Mutating a 69-residue minibinder against an ATP-binding protein

The target was an ATP-binding protein from Alphaproteobacteria.

Target sequence: MDQHFITITGAHGVGKTSLIEEVTAQAARREDISVIREPAREIAKRGFYVNDKISLDGVFEYLGYCLAEVRQVQTKLVLTDRSILDLYAYTRDQFPHRFSYSLEKLIVEQIHAEKHRTRLYVYLPIEFPMEHDELRPADLEYQAYIDGVIRELLDHFRMPTLEVRGTIEERSSKLLEAISSLSEVA

Starting binder sequence: SEIDEEFAAILDVNKPPSKESIIKFLKKQPKKLVKYLINFLSAYFASNGLDDIADFAAQKDILDIVLSN

Predicted complex (target, then binder):
Amino acid sequence: MDQHFITITGAHGVGKTSLIEEVTAQAARREDISVIREPAREIAKRGFYVNDKISLDGVFEYLGYCLAEVRQVQTKLVLTDRSILDLYAYTRDQFPHRFSYSLEKLIVEQIHAEKHRTRLYVYLPIEFPMEHDELRPADLEYQAYIDGVIRELLDHFRMPTLEVRGTIEERSSKLLEAISSLSEVA
Amino acid sequence: SEIDEEFAAILDVNKPPSKESIIKFLKKQPKKLVKYLINFLSAYFASNGLDDIADFAAQKDILDIVLSN
Repeated sequence: MDQHFITITGAHGVGKTSLIEEVTAQAARREDISVIREPAREIAKRGFYVNDKISLDGVFEYLGYCLAEVRQVQTKLVLTDRSILDLYAYTRDQFPHRFSYSLEKLIVEQIHAEKHRTRLYVYLPIEFPMEHDELRPADLEYQAYIDGVIRELLDHFRMPTLEVRGTIEERSSKLLEAISSLSEVA
Repeated sequence: SEIDEEFAAILDVNKPPSKESIIKFLKKQPKKLVKYLINFLSAYFASNGLDDIADFAAQKDILDIVLSN
């Protein structure tokens, strides 16, 4: 059975969750859909972060979660809220200082495997300066840094990428069109 | 390092590790990490079609075996 794995990626604060909720609600009216929830959100509930950096335990839990969820979903359409590509984007600045070269090699190998099973990476860029008055300049710099790393990784691995921008309605419409096209090409 | 080489060997799907090699590797790891490594290794081997090794890694008593010595 051919499954269509679609990974939603982008820096924090760009609206990934809202997009996934909107597209899931519309797509579920027409077909069965599974959503693989953001691994970091589930892992953060368990205290795997120290000073806003993922621990080694958290890295292995993230990897295990991603692999297990991919194996468990049975629907033809699967939306993934981030993936192993995002794990690398958020950890790359920590190699080789905090994590071993063998772990980095493992993560890269898993990104290649992820690409093999993934039909599309949906990328949400940063479109506007953040409106949150509580954000500090360093938070905005970090968001921009992560955004740049994600774009670099999408290019480096030559991921099949769809950029979505604009209002929630515009982004949702473009993603739903891409989903329909994947079903026709299967 | 020797740990890096052993880790790479554990992950080699073309020359799958023995059960003894997995236990030996896990005994060298920090105790806090062992649980998460076991869960990852089970998912990793299953995703590569190595069901016998994945089932071994998923056994409930493997954590006790690793920490008992």

All structures and mutation effects described here were inferred from computer predictions of the complex, and none was measured.

The first variant changed Lys32 to Arg in helix 3 of the binder, where the lysine only grazed the target's Asp57. It ranked about level with the starting design, which remained the parent sequence. The arginine did form a salt bridge with Asp57, but a charge pair at the edge of an interface competes with water, which may explain why it added nothing.

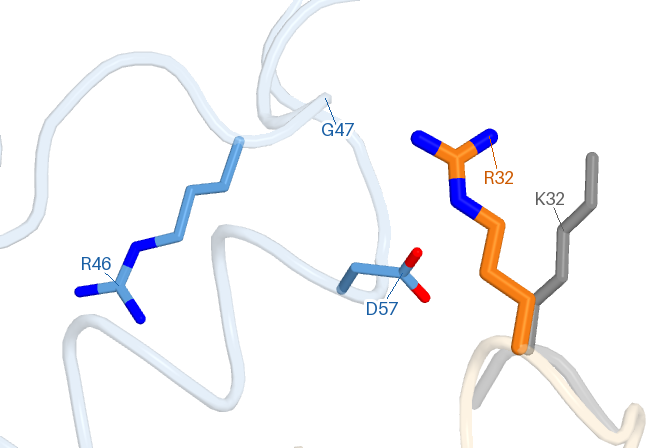
Lys32 to Arg, with the old side chain in gray, the new one in orange, and target residues Arg46, Gly47 and Asp57 in blue. Dashes in these pictures mark polar contacts in a single prediction; the text follows the consensus of the predictions, so the two can differ.

Tyr36 to Gln, also in helix 3, replaced a ring that lay against the target's Phe48, Asp57 and Glu61. The calculation favored this variant, and it became the parent sequence. Glutamine kept the same neighbors, so a smaller, flexible polar group probably suited this partly acidic patch better. The gain came even though the binder's Lys35 moved near the like-charged target Arg46 and its Asp4 lost a backbone hydrogen bond to target Ser102.

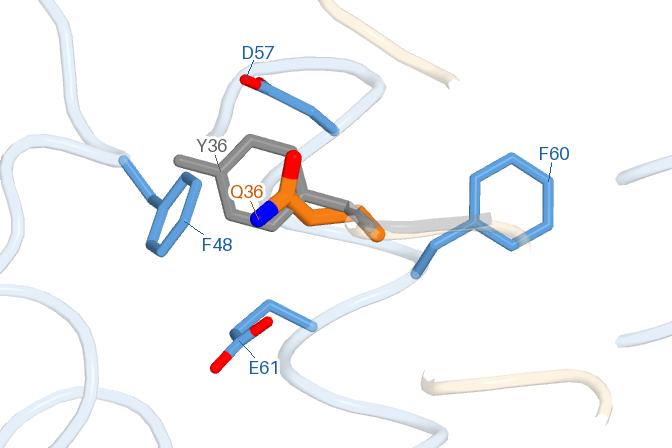
Tyr36 to Gln, beside target Phe48, Asp57, Phe60 and Glu61.

The next variant combined Asp4 to Ala, Lys32 to Val and Phe40 to Tyr. Asp4, in helix 1, hydrogen bonded to target Ser102, Lys32 brushed target Asp57, and Phe40, in helix 3, sat among the target's Phe60, Leu63, Leu67 and Leu106. This combination ranked far lower, and the binder could not be placed reliably. Burying a hydroxyl in that hydrophobic patch or losing the Asp4 hydrogen bond could have been responsible, but the effects could not be separated.

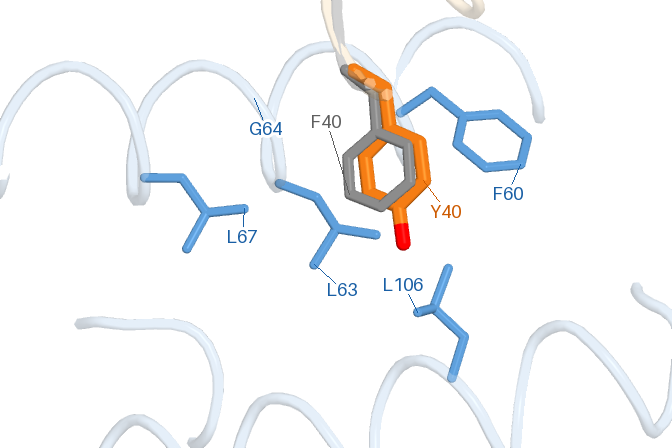
Phe40 to Tyr, with the variant laid onto the earlier design's pose, among target Phe60, Leu63, Gly64, Leu67 and Leu106.

Leu33 to Ile, Leu37 to Trp and Ala43 to Ile came together in helix 3. Leu33 had touched the target's Leu56, Asp57 and Phe60, Leu37 its Phe60, and Ala43 its Gly64. The calculation strongly disfavored the variant and gave no trustworthy arrangement of the complex. All the new residues were hydrophobic, so the trouble may have been added bulk or branching on a closely fitted helix face.

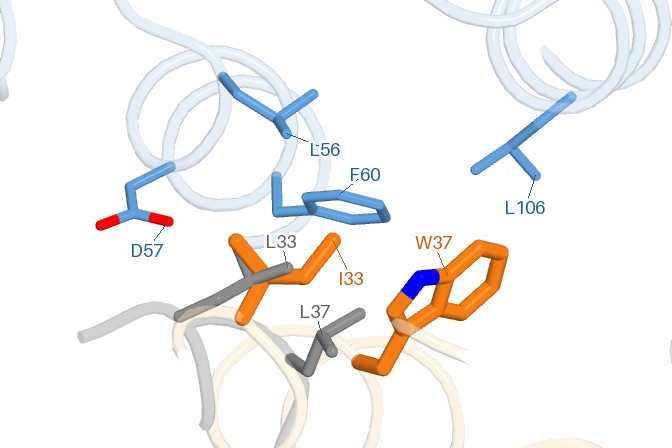
Leu33 to Ile and Leu37 to Trp, near target Leu56, Asp57, Phe60 and Leu106.

Another variant carried Phe7 to Leu, Phe40 to Val and Asp51 to Glu. Phe7, in helix 1, shared the target's Phe60 and Leu106 with the binder's Phe40, while Asp51, in helix 4, just reached target Arg71. It ranked far below the parent sequence. Leu7 no longer touched target Leu106, Val40 lost target Phe60, and Glu51 found no lasting partner. The binder shifted, its Asp4 moving from target Ser102 to Ser100. Shrinking both aromatic residues plausibly left the hydrophobic patch underfilled.

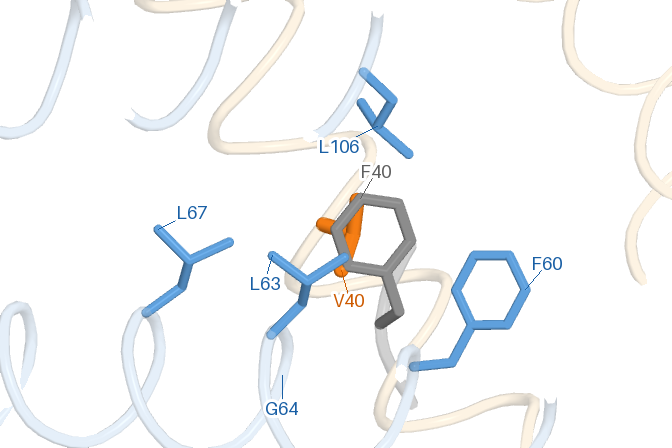
Phe40 to Val, facing target Phe60, Leu63, Gly64, Leu67 and Leu106.

Phe40 to Ile was then made alone, replacing the ring that spanned the target's Phe60, Leu63, Leu67 and Leu106. The variant was heavily disfavored. Isoleucine contacted target Phe60, Leu63 and Gly64 but missed Leu67 and Leu106, and the binder slid, taking its Leu33 off target Leu56 and its Asp4 off target Ser102. Being hydrophobic was apparently not enough here, and the patch seemed to need the reach and breadth of a phenyl ring.

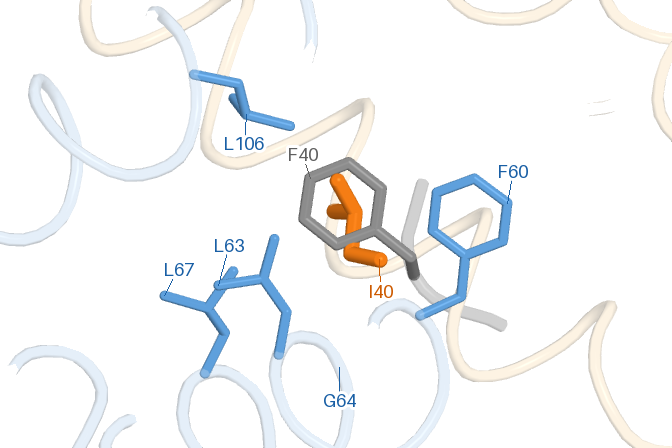
Phe40 to Ile, facing target Phe60, Leu63, Gly64, Leu67 and Leu106.

Gln36 to Asn, Leu37 to Phe and Phe40 to Thr altered the middle of helix 3. Gln36 had rested on the target's Phe48, Asp57 and Glu61, Leu37 on its Phe60, and Phe40 on its hydrophobic patch. The result ranked much lower, with no dependable placement of the binder. Given the isoleucine result, a small polar threonine at position 40 was a likely contributor, although the other mutations may have hurt too.

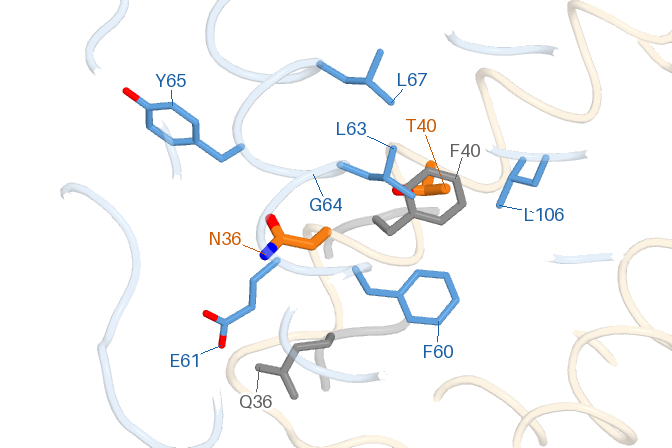
Phe40 to Thr and Gln36 to Asn, with target Phe60, Glu61, Leu63, Gly64, Tyr65, Leu67 and Leu106.

Ala43 to Asn enlarged the helix 3 residue that lay against target Gly64. The ranking was essentially unchanged, and the mutation was not kept. Asparagine touched the target's Ala68 and hydrogen bonded to its Arg71. The new bond may have done little more than repay the cost of taking water away from both polar groups.

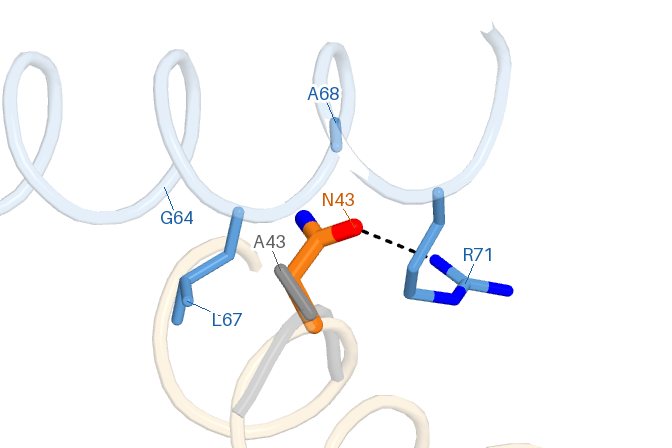
Ala43 to Asn, near target Gly64, Leu67, Ala68 and Arg71.

Phe7 to Tyr, Leu11 to Tyr and Leu37 to Lys were tried as a set. In helix 1, Phe7 had contacted the target's Phe60 and Leu106, and Leu11 its Leu106, while Leu37 met target Phe60 from helix 3. The calculation disfavored this variant by a wide margin and left the binding geometry uncertain. Each mutation brought a hydroxyl or a charge to a nonpolar contact, which was probably costly, though none could be singled out.

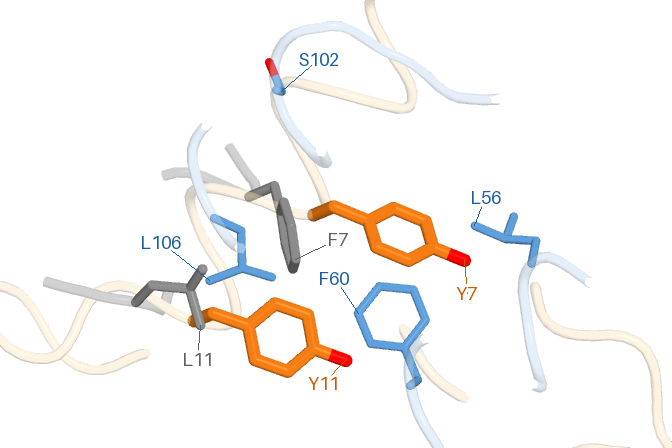
Phe7 to Tyr and Leu11 to Tyr, with target Leu56, Phe60, Ser102 and Leu106.

Asp51 to Ala removed a helix 4 carboxylate that made only glancing contact with target Arg71. It ranked neither clearly higher nor lower, so the parent sequence kept Asp51. Alanine made no consistent contact with the target, and elsewhere the binder's Ile3 came against target Phe60. Position 51 appeared to lie outside the part of the interface that mattered.

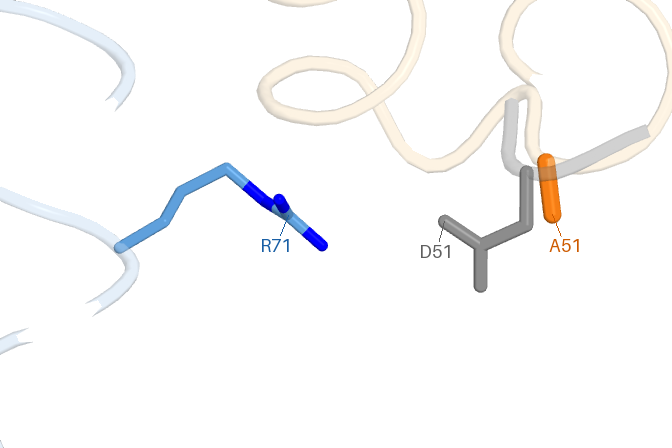
Asp51 to Ala, shown with target Arg71.

Leu37 to Ser changed only the helix 3 leucine that leaned on target Phe60. This variant fell far down the ranking, and no reliable complex was predicted. A short polar side chain presumably left a gap beside the target's ring, and it may also have loosened the binder's own packing. Leu37 mattered more than its modest contact had suggested.

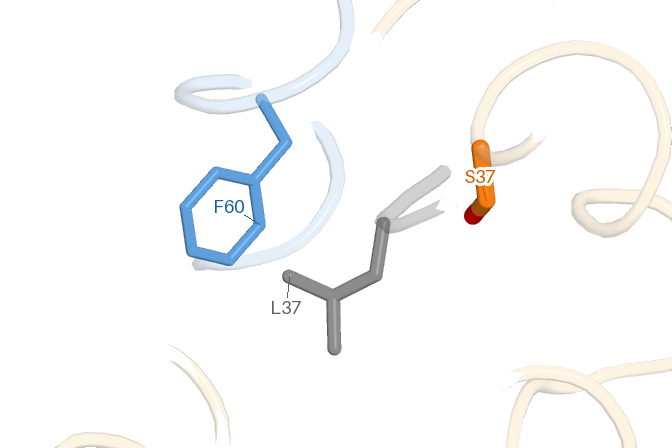
Leu37 to Ser, shown with target Phe60.

Ala8 to Glu changed a helix 1 residue that had no regular contact with the target. The variant ranked higher and became the parent sequence, now carrying Glu8 and Gln36. The glutamate formed a salt bridge with target Lys105 and both touched and hydrogen bonded to target Ser102. The binder's Asp4 gave up a hydrogen bond and packing with that serine, while its Ile3 gained contacts with target Phe60 and Ser102 and a backbone hydrogen bond to Ser100. The longer, acidic side chain likely helped by reaching polar partners that alanine could not.

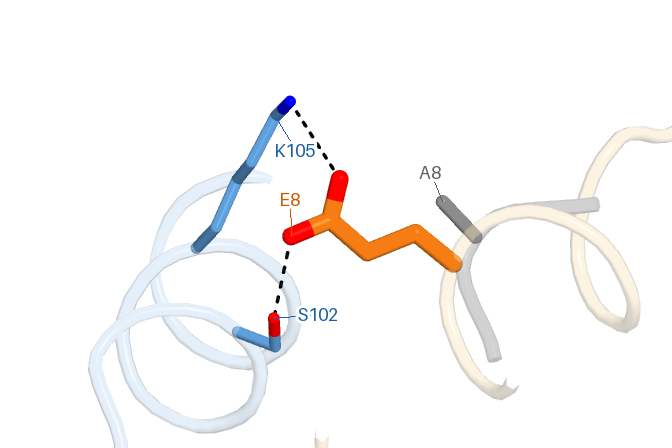
Ala8 to Glu, beside target Ser102 and Lys105.

Leu37 to Trp was next made by itself, at the position resting on target Phe60. It was strongly disfavored, and the prediction settled on no credible binding arrangement. The indole was probably too large for the space. Together with the serine result, this suggested a need for a nonpolar side chain of about leucine's size.

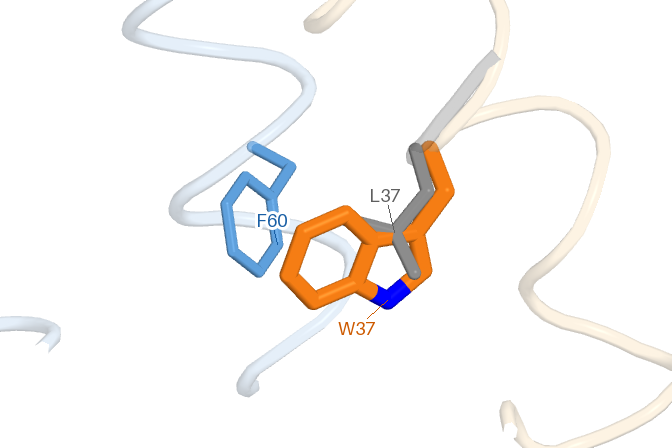
Leu37 to Trp, with the variant laid onto the earlier design's pose, beside target Phe60.

Phe40 to Asp replaced the ring lying among the target's Phe60, Leu63, Leu67 and Leu106. The variant ranked far lower and could not be positioned with confidence. Aspartate would lose the ring's packing and put a charge against nonpolar side chains, near the target's acidic Glu61. That reading fit the pattern that every variant lacking Phe40 had fared badly.

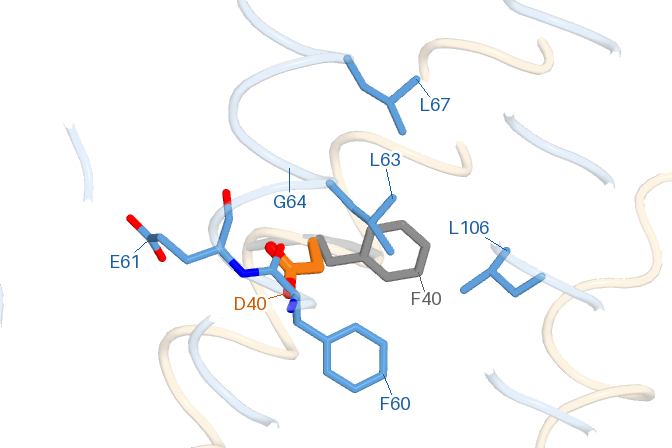
Phe40 to Asp, with the variant laid onto the earlier design's pose, among target Phe60, Glu61, Leu63, Gly64, Leu67 and Leu106.

Leu11 to Gln changed the helix 1 residue that sat against target Leu106. The calculation placed it far below the parent sequence. Glutamine only skimmed the target's Leu106 and Glu109, and the binder's Ile3 lost its contacts with target Ser100, Ser102 and Leu103. The leucine-to-leucine contact therefore seemed to help hold helix 1 against the target.

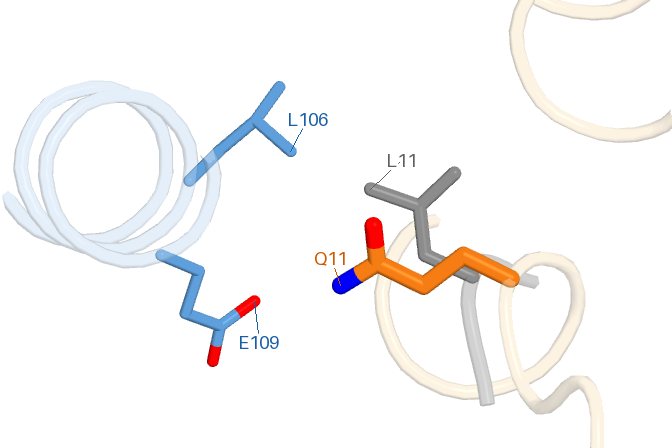
Leu11 to Gln, near target Leu106 and Glu109.

Ile3 to Phe, Leu33 to Val and Ala43 to Asn were introduced together. Ile3, in helix 1, had touched the target's Leu56, Phe60, Ser102 and Leu103, with a backbone hydrogen bond to Ser100. Leu33 had lain on target Leu56, Asp57 and Phe60, and Ala43 had lightly met target Gly64, Leu67 and Ala68. The calculation favored the combination, and all three mutations entered the parent sequence.

Phe3 rested only on target Ser100, Val33 kept target Leu56 and Phe60, and Asn43 contacted target Leu67 and Ala68 while hydrogen bonding to Arg71. Hydrogen bonding to target Ser102 also rearranged, with the binder's Asp4 side chain taking over from Glu8. Asn43 had been neutral in an earlier parent sequence and Phe3 touched less than isoleucine had, so the contacts did not clearly explain the gain, and no single mutation could be credited.

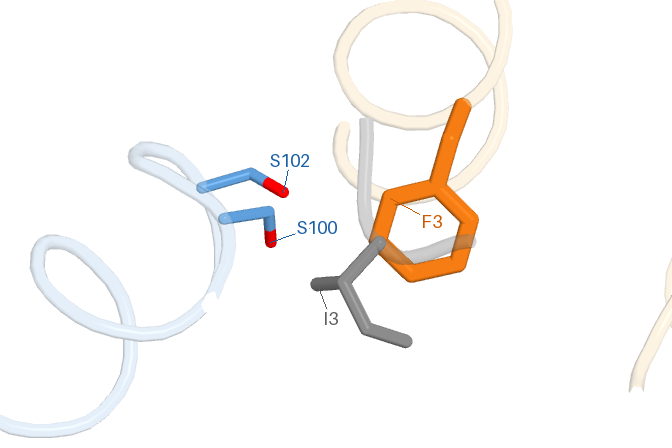
Ile3 to Phe, with the old binder laid onto the new pose, near target Ser100 and Ser102.

Val33 to Tyr replaced the helix 3 valine that contacted the target's Leu56 and Phe60. It ranked lower and was not carried forward. Tyrosine touched target Leu56 and Asp57 but not Phe60, and the binder's Glu8 lost its salt bridge to target Lys105. Leucine and valine had both reached Phe60, so the larger ring may have been unable to fit there.

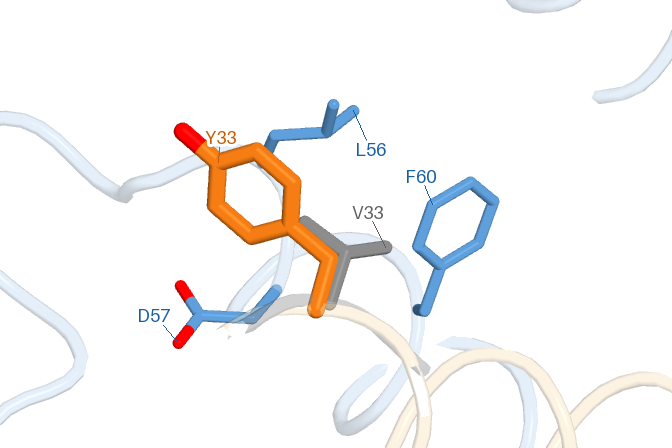
Val33 to Tyr, beside target Leu56, Asp57 and Phe60.

The best design overall thus carried Ile3 to Phe, Ala8 to Glu, Leu33 to Val, Tyr36 to Gln and Ala43 to Asn. It ranked far higher than the starting design, and its interface was predicted with confidence.

Final binder sequence: SEFDEEFEAILDVNKPPSKESIIKFLKKQPKKVVKQLINFLSNYFASNGLDDIADFAAQKDILDIVLSN

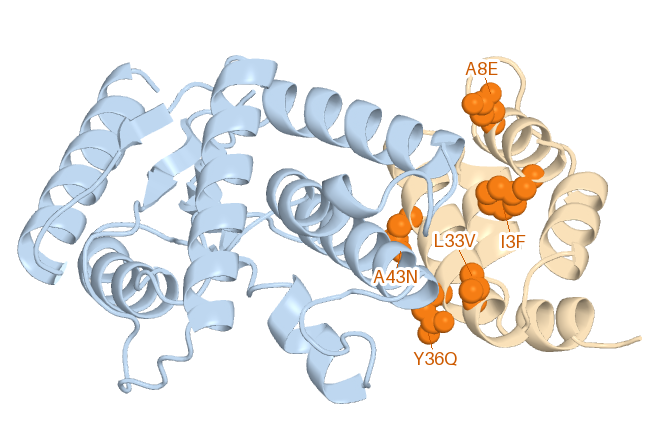
The whole final complex, with the target in pale blue, the binder in pale orange, and the side chains that differ from the start as orange spheres.

Above all, the predictions favored a closely fitted nonpolar surface over the target's Phe60, Leu63, Leu67 and Leu106. The binder supplied it through Phe7 and Leu11 in helix 1 and Leu37 and Phe40 in helix 3. Single mutations supported phenylalanine at position 40 and leucine at positions 11 and 37, whereas Phe7 was only ever changed alongside other residues. At position 33, valine touching the target's Leu56 and Phe60 was preferred to tyrosine.

Around that center, the predictions favored polar side chains matched to their neighbors: glutamine at position 36 beside the target's Asp57 and Glu61, and glutamate at position 8 reaching its Lys105. The best design also had Asp4 hydrogen bonded to target Ser100 and Ser102, Asn43 to target Arg71, and Phe3 against target Ser100, although their separate value was not established. A new polar contact was no guarantee of a higher rank, as the binder's Arg32 showed. The changes to avoid, according to the predictions, were polar or charged residues in the hydrophobic center, smaller side chains at position 40, and bulky rings at positions 33 and 37.